The surface our binder covers is mostly helical: a stretch near the target's N-terminus where nonpolar side chains sit among polar ones, joined by loops and strands from farther along the chain. The target is a FecR family protein from Pseudomonadaceae, and the binder is a 70-residue minibinder with one helix and four strands.

Here is the target: MSVPMLSPEQIREATQWQARLWSEDATEEDIAACARWRQGDPAHEYAWQQLQQLQSRFDAVPAASGRRILAARRGLSRRQLLAVAGLLGGSASLAGVGTRQQWQPLLADQRTGTGEMRSLRLNDGTRLQLNTATSLNLHSNASGHQVQLLQGELLIDSPEHAWPLQLDCRDARITARNSRLCLRQNAEDSLLTVLAGSADLQLQQQQSSVTLSAGKAVRFSAQGIAPTQAANPNQLAWTTGRLVAERQSLPQFVSELARYHPGVLRVAPGLADLHLTGVFSLKDTHATLARLSTILPVKLRYISRYWVSVEPA

And here is the starting binder, our initial lead: MLTQEQQKKLFEFMMKALYYAKEQGAKNVEVEINADEVLVKVTLEKPDGKKYNLYIQDKDGEISIIEIEQ

Predicted structure:
């Protein structure tokens, strides 16, 4: 028996009913209206049941184990912490494991939002600079600083007398001291750049390792470590709120800019041959987008204030 | 019409949004979907009286969740 194929509208409607019924001001009329909506179309009931099945997977996660460290120190109330811990805590029921990994960046000790960049200073003078949409956990003791990058990009600047640094990410462990390094974690790979000092990189699940000296960078993934390459100083322009392009394709430029844009940036098909060179602001992504239409044969289509498509002019 | 993979992703995005809204004590939750990009926009009002947009999408195999005060 085939499963009904749903439209986006049917999934949207089911979601809106669930949100309404979970609200504190839900009424008996809301319950009755939802029941009528569910009964009006077999696809509506199917969509509703899919949400209920997922809800049971989320509710199976025990609250107690999430209480320890999972809350970001910023912005979460005690009530919100308990609710999130209940969602993401504990035991690896099969339903909860994948969900847990997807929610960990939201609960990190330090978390930047989209377009937010932040600097932290540790007790020994070590400086962390977090780029857009970055989440990390930080633990320091007499043995050194342990930083776990969950998502995003950071620059670490360890002065000469600072404690040793251990930087863990998805695919590797990086150790360093008296160094300046930048780690960017992408969906498929990561890029480690050493600007001063040196760093040792060891893959988590393989016996591969490399030592990088100043001026070097390396891409790596769970599958291996690519050949060492020269560091690209333009990678650090974000620390001063800038994005540098040097004959960069328009899709690649927009993909980078999108990291800082609160919303969606799309590039229409057929624009991959357009390239640009320049220095652009990360503080005002709308101004940067507008500048594209002055330097390239493109136009902007605003589906909403923050949902922009770059299209042929 | 959605593929089965797109449908599965959208349901997961919706559930994440719903639990976030419940956790925040949010009200007036409105949902918009762009199926071509597998992107969900949620508008919600928190107890502080402020309104927020929450954007959920799949960026290169990772789920991106972004919240912006209106």
């Amino acid at each position: 028996m085939s499963v009904p194929m749903l439209s986006p509208e049917q999934i949207r409607e089911a979601t809106q009913w669930q949100a309404r019924l979970w609200s504190e001001d839900a009424t008996e009329e809301d319950i009755a209206a939802c029941a009528r909506w569910r009964q009006g179309d077999p696809a509506h009931e199917y969509a509703w049941q899919q949400l209920q099945q997922l809800q049971s997977r989320f509710d199976a996660v025990p609250a107690a184990s999430g209480r320890r460290i999972l809350a970001a120190r910023r912005g979460l109330s005690r009530r919100q912490l308990l609710a999130v811990a209940g969602l993401l805590g504990g035991s690896a029921s099969l339903a909860g494991v994948g969900t847990r990994q997807q929610w960990q960046p939201l609960l990190a000790d330090q978390r930047t939002g989209t377009g937010e960049m932040r600097s932290l200073r540790l007790n020994d003078g070590t400086r962390l600079q977090l780029n857009t949409a970055t989440s990390l956990n930080l633990h320091s003791n007499a043995s050194g600083h342990q930083v776990q990058l969950l998502q995003g990009e950071l620059l670490i600047d360890s002065p000469e007398h600072a404690w040793p640094l251990q930087l863990d990410c998805r695919d590797a462990r990086i150790t360093a001291r008296n160094s300046r390094l930048c780690l960017r974690q992408n969906a498929e790979d990561s890029l480690l750049t050493v600007l001063a000092g040196s760093a040792d990189l060891q893959l988590q699940q393989q016996q591969s390792s490399v030592t990088l000296s100043a001026g070097k960078a390396v891409r790596f993934s769970a599958q291996g470590i690519a050949p060492t390459q020269a560091a690209n100083p333009n990678q650090l322009a974000w620390t001063t709120g800038r994005l540098v392009a040097e004959r960069q394709s328009l899709p690649q430029f927009v993909s980078e800019l999108a990291r800082y844009h609160p919303g969606v940036l799309r590039v229409a098909p057929g624009l991959a041959d357009l390239h640009l060179t320049g220095v652009f602001s990360l503080k005002d992504t709308h101004a940067t987008l507008a500048r594209l239409s002055t330097i390239l044969p493109v136009k902007l289509r605003y589906i909403s204030r923050y949902w922009v498509s770059v299209e042929p002019a | 019409m959605l593929t089965q993979e797109q449908q599965k992703k959208l349901f997961e995005f919706m559930m994440k949004a719903l639990y976030y809204a419940k956790e925040q004590g949010a009200k007036n939750v409105e949902v918009e979907i762009n199926a071509d990009e597998v992107l969900v926009k949620v508008t919600l009002e928190k107890p502080d009286g402020k309104k927020y947009n929450l954007y959920i999408q799949d960026k290169d195999g990772e789920i991106s969740i972004i919240e912006i005060e209106q």

Every structure and outcome here is computed rather than measured, so real binding may differ.

We begin with two substitutions in the binder's helix, Q4->M and F11->M. Q4 rests against target M5, while F11 nestles among target L6, I11, A47, Q50 and L51. With both in place, predicted binding falls. The binder shifts, its M4 meets target V3, and its M11 keeps target I11, Q50 and L51 but loses L6 and A47. Methionine may fill that hollow less well than a ring, though we cannot separate the two substitutions. Neither is kept.

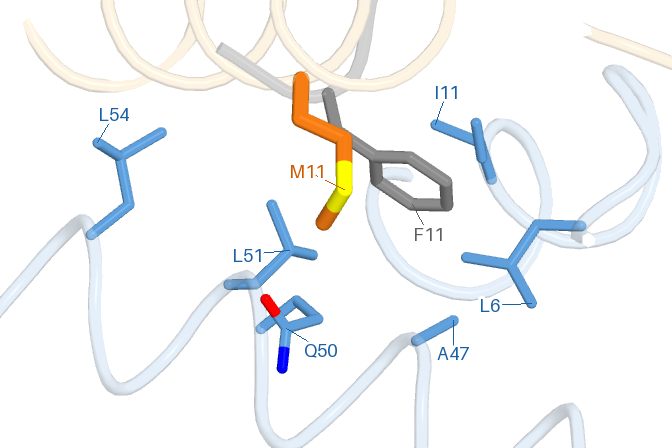
Binder F11->M, with the old side chain gray, the new one orange, and target L6, I11, A47, Q50, L51 and L54 blue. Here and below, any dashes link polar atoms that lie close in one sampled model; only those that persist from model to model count as bonds in the text.

The next mutant is K16->F, also in the helix, where the lysine lies against target W103. With this substitution, the binder's modelled hold tightens. The pose adjusts, the phenylalanine meets target V264 and W307, and binder I63 picks up target P262 and Y306. A ring probably suits this nonpolar patch better than a charged side chain does. This becomes the current lead.

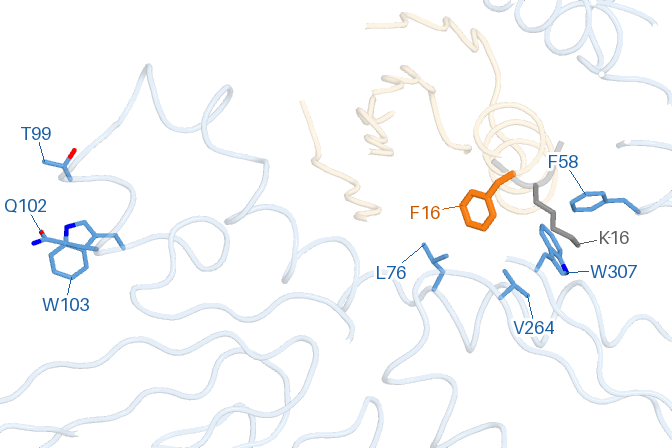
Binder K16->F, shown with target residues including W103, V264 and W307.

Now consider Q7->R. This helix glutamine touches target L6 and hydrogen-bonds to its backbone. Versus the current lead, the mutant is predicted to bind far worse. No reliable pose emerges, so we have no new contacts to read. Perhaps the longer, charged arginine cannot reproduce that backbone bond in the space available. We keep the glutamine.

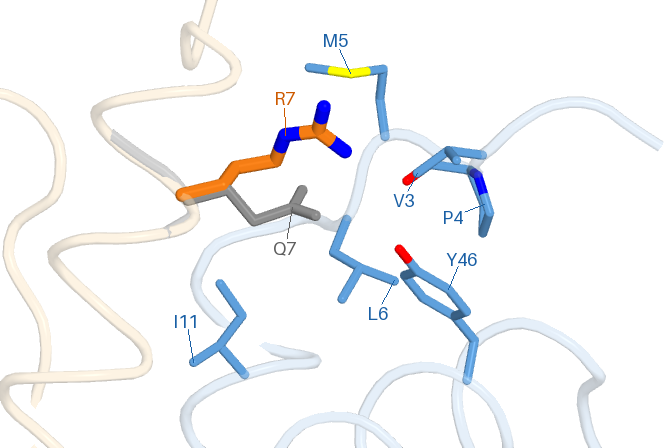
Binder Q7->R, laid onto the earlier design's pose, near target M5, L6 and I11.

On the binder's third strand, D58->F replaces an aspartate that has no steady target partner. With it in place, computed binding rises. The ring only grazes target Y306, but the pose shifts, and binder L2 gains a backbone hydrogen bond with target L6 and a contact with S7, while some other contacts lapse. The benefit may therefore come from how the whole binder settles. We carry D58->F forward alongside K16->F.

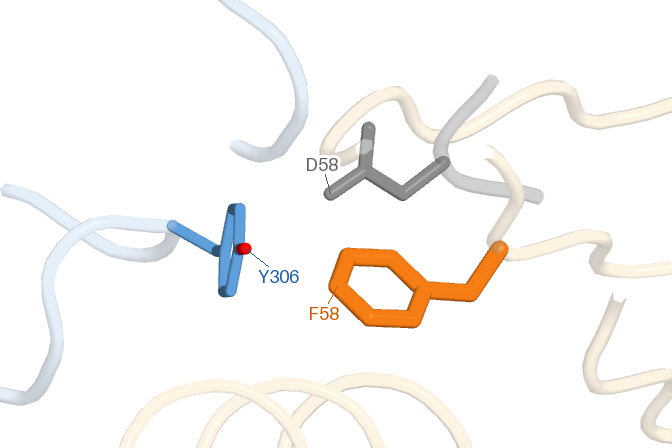
Binder D58->F beside target Y306, with the old binder laid onto the new pose.

Back in the helix, M14->S shortens a side chain that leans on target I11 and T15. The predicted hold is essentially unchanged. Serine gives up target I11 but still touches T15 and hydrogen-bonds to it, in a shifted pose. Plausibly the polar bond offsets the lost nonpolar contact. The current lead stands.

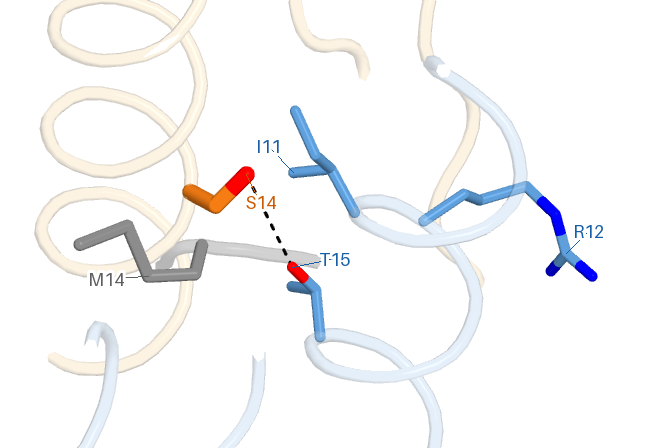
Binder M14->S, with target I11, R12 and T15.

Here is a pair on the fourth strand, E62->R and I65->M. E62 has no lasting target contact, and I65 just brushes target R73. Versus the current lead, this mutant is expected to bind far worse. It adopts a different pose, with the arginine still unpartnered and the methionine skimming target L76, V97 and W103. These faint contacts do not explain the drop or tell us which substitution is responsible. Both are set aside.

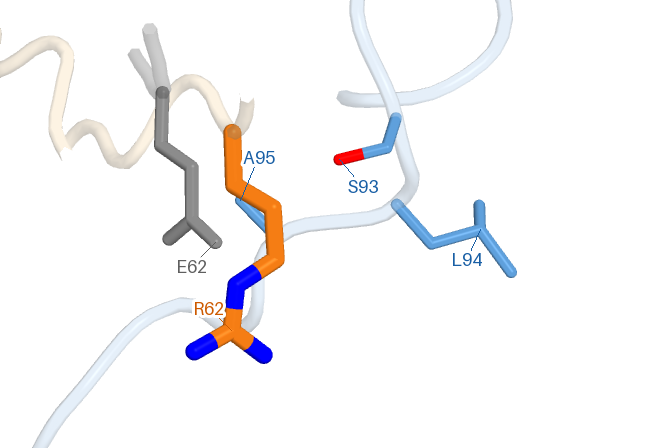
Binder E62->R with target S93, L94 and A95, the old binder laid onto the new pose.

Along the same strand, I66->K changes an isoleucine in light contact with target V84. With lysine there, modelled binding falls. The pose shifts, and the lysine only grazes target P105, L106 and Q151. It may be costly to bring a charge here with no opposite charge to meet it. The isoleucine stays.

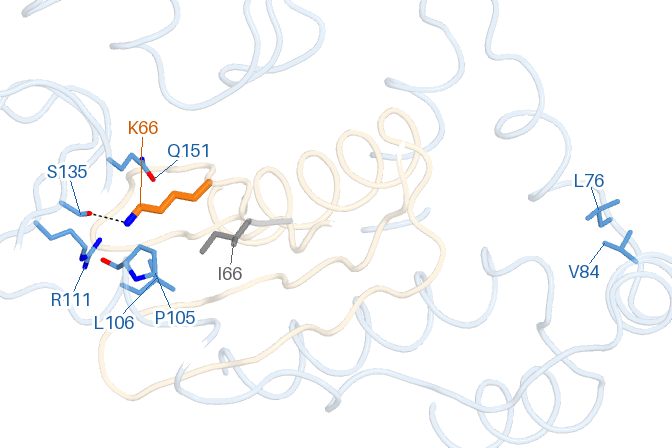
Binder I66->K, among target residues including V84, P105, L106 and Q151.

What about E12->Q? This helix glutamate lies against target L54 and S304. With the substitution, the computed hold loosens. The binder sits differently, its glutamine touching target L54 and L88. Since the two side chains are nearly the same shape, the lost negative charge is the likely cause. We retain the glutamate.

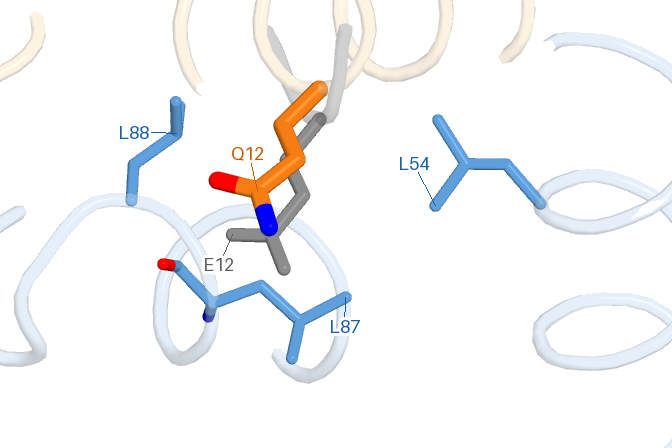
Binder E12->Q with target L54, L87 and L88, the old binder laid onto the new pose.

V42->A trims a second-strand valine that makes no regular contact with the target. Versus the current lead, it is predicted to bind about equally well. Alanine finds no target partner either, which is presumably why so little changes. The current lead is unaltered.

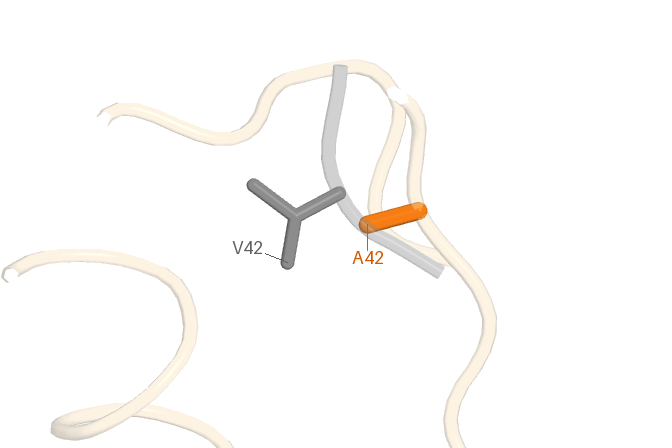
Binder V42->A, with no target residue close enough to be drawn.

The next mutant combines M14->S and V42->A, replacing the methionine that rests on target I11 and T15 and the valine that has no target partner. With both in place, predicted binding rises. The serine touches target T15, and the alanine remains out of contact. As the pose shifts, binder V31, I33 and Y55 gain target Q16, I11 and L88, respectively, while other contacts go, including a backbone hydrogen bond from binder V31 to target R12. Neither substitution helps alone, so perhaps the two smaller side chains together let the binder seat itself better. Both join the current lead.

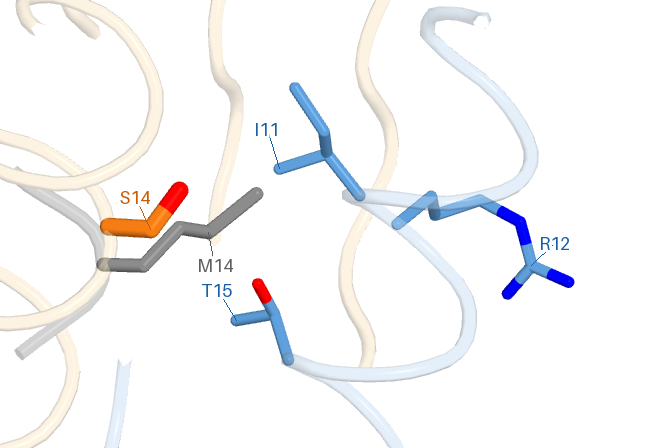
Binder M14->S in the paired mutant, with target I11, R12 and T15.

In the binder's opening loop, L2->H replaces a leucine lying along target L6, S7 and P8. The modelled hold stays about the same. Histidine merely brushes target M5, so contacts disappear at no clear cost, suggesting that this end of the chain is tolerant. We stay with leucine.

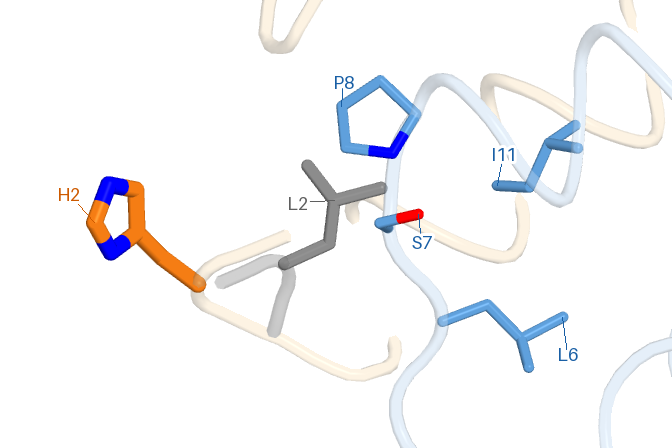
Binder L2->H, with target L6, S7, P8 and I11.

K41->E reverses a charge on the second strand, where the lysine just reaches target L87. Versus the current lead, this is computed to bind about as well. The glutamate has no steady target contact, so the position is probably too peripheral for its charge to matter much. It is not carried forward.

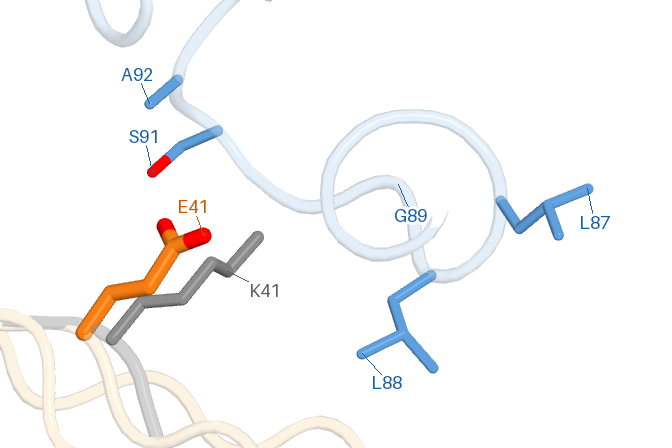
Binder K41->E, near target L87, L88, G89, S91 and A92.

We return to the helix for L18->Y. The leucine fits against target T15, Q18 and W22. With tyrosine in place, expected binding falls sharply. The mutant has no dependable pose, so we can only infer that the large, rigid ring is a poor match for this space. Leucine remains.

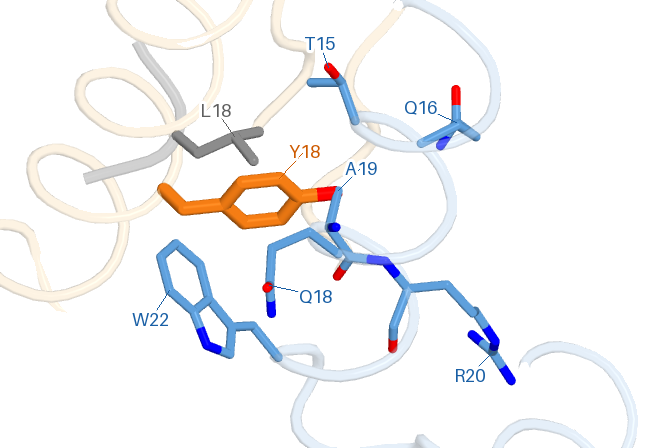
Binder L18->Y, laid onto the earlier design's pose, near target T15, Q18, A19 and W22.

L18->F replaces that same leucine, beside target T15, Q18 and W22, with a ring that has no hydroxyl. The predicted hold loosens greatly. Phenylalanine keeps those partners and adds target A19, but binder V31 loses its packing against target R12 and Q16. Since both rings fare badly, the hydroxyl alone is unlikely to be the trouble; their bulk may disturb the neighbouring strand's fit. Again we keep leucine.

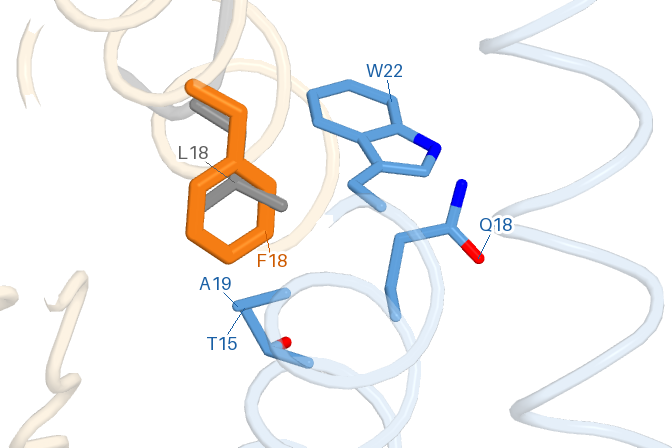
Binder L18->F, with target T15, Q18, A19 and W22.

Now take E23->L in the helix with E32->I on the first strand. E23 lightly touches target R67 and W307, and E32 does likewise with target R12 and L87. Versus the current lead, the pair is modelled to bind about equally well. The leucine has no steady partner, and the isoleucine grazes target R12. In the shifted pose, binder F16 gains target F58, V84 and L88, while binder E12 loses a salt bridge to target R305. Gains and losses may cancel, and neither substitution is adopted.

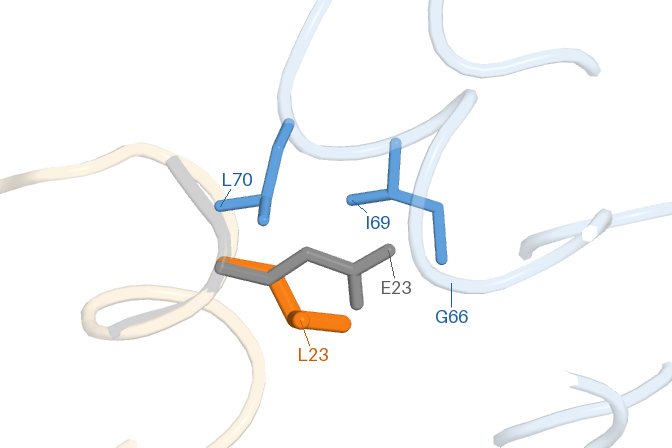
Binder E23->L with target G66, I69 and L70, the old binder laid onto the new pose.

The best design of the series therefore carries M14->S, K16->F, V42->A and D58->F, and is predicted to bind far better than the start.

Here is its sequence: MLTQEQQKKLFEFSMFALYYAKEQGAKNVEVEINADEVLVKATLEKPDGKKYNLYIQFKDGEISIIEIEQ

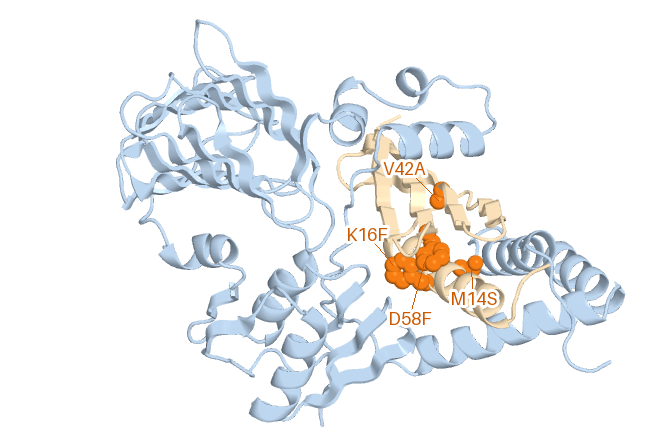
The whole final complex, with the target pale blue, the binder pale orange, and side chains that differ from the start as orange spheres.

So what does this target want? The predictions favor a binder helix with a largely nonpolar face: F11 in the hollow around target I11 and L51, M15 against target L51, L54 and F58, and leucine at 18 beside target W22. At binder position 16 they prefer phenylalanine to lysine, facing target V264 and W307, and at 58 they prefer it to aspartate, next to target Y306. Binder V31 and I33 extend the interface along the target's N-terminal helix.

Polar side chains appear to belong where they have a partner: binder Q7 with the backbone of target L6, binder E12 with target R305, and binder Y19 with target D59. Serine at binder position 14 and alanine at 42 are favored as a pair, while positions 2 and 41, and 23 with 32, tolerate the substitutions tried. On the binder, the predictions argue against aromatic rings at 18, arginine at 7, lysine at 66 and neutralizing E12, as well as Q4->M paired with F11->M and E62->R paired with I65->M.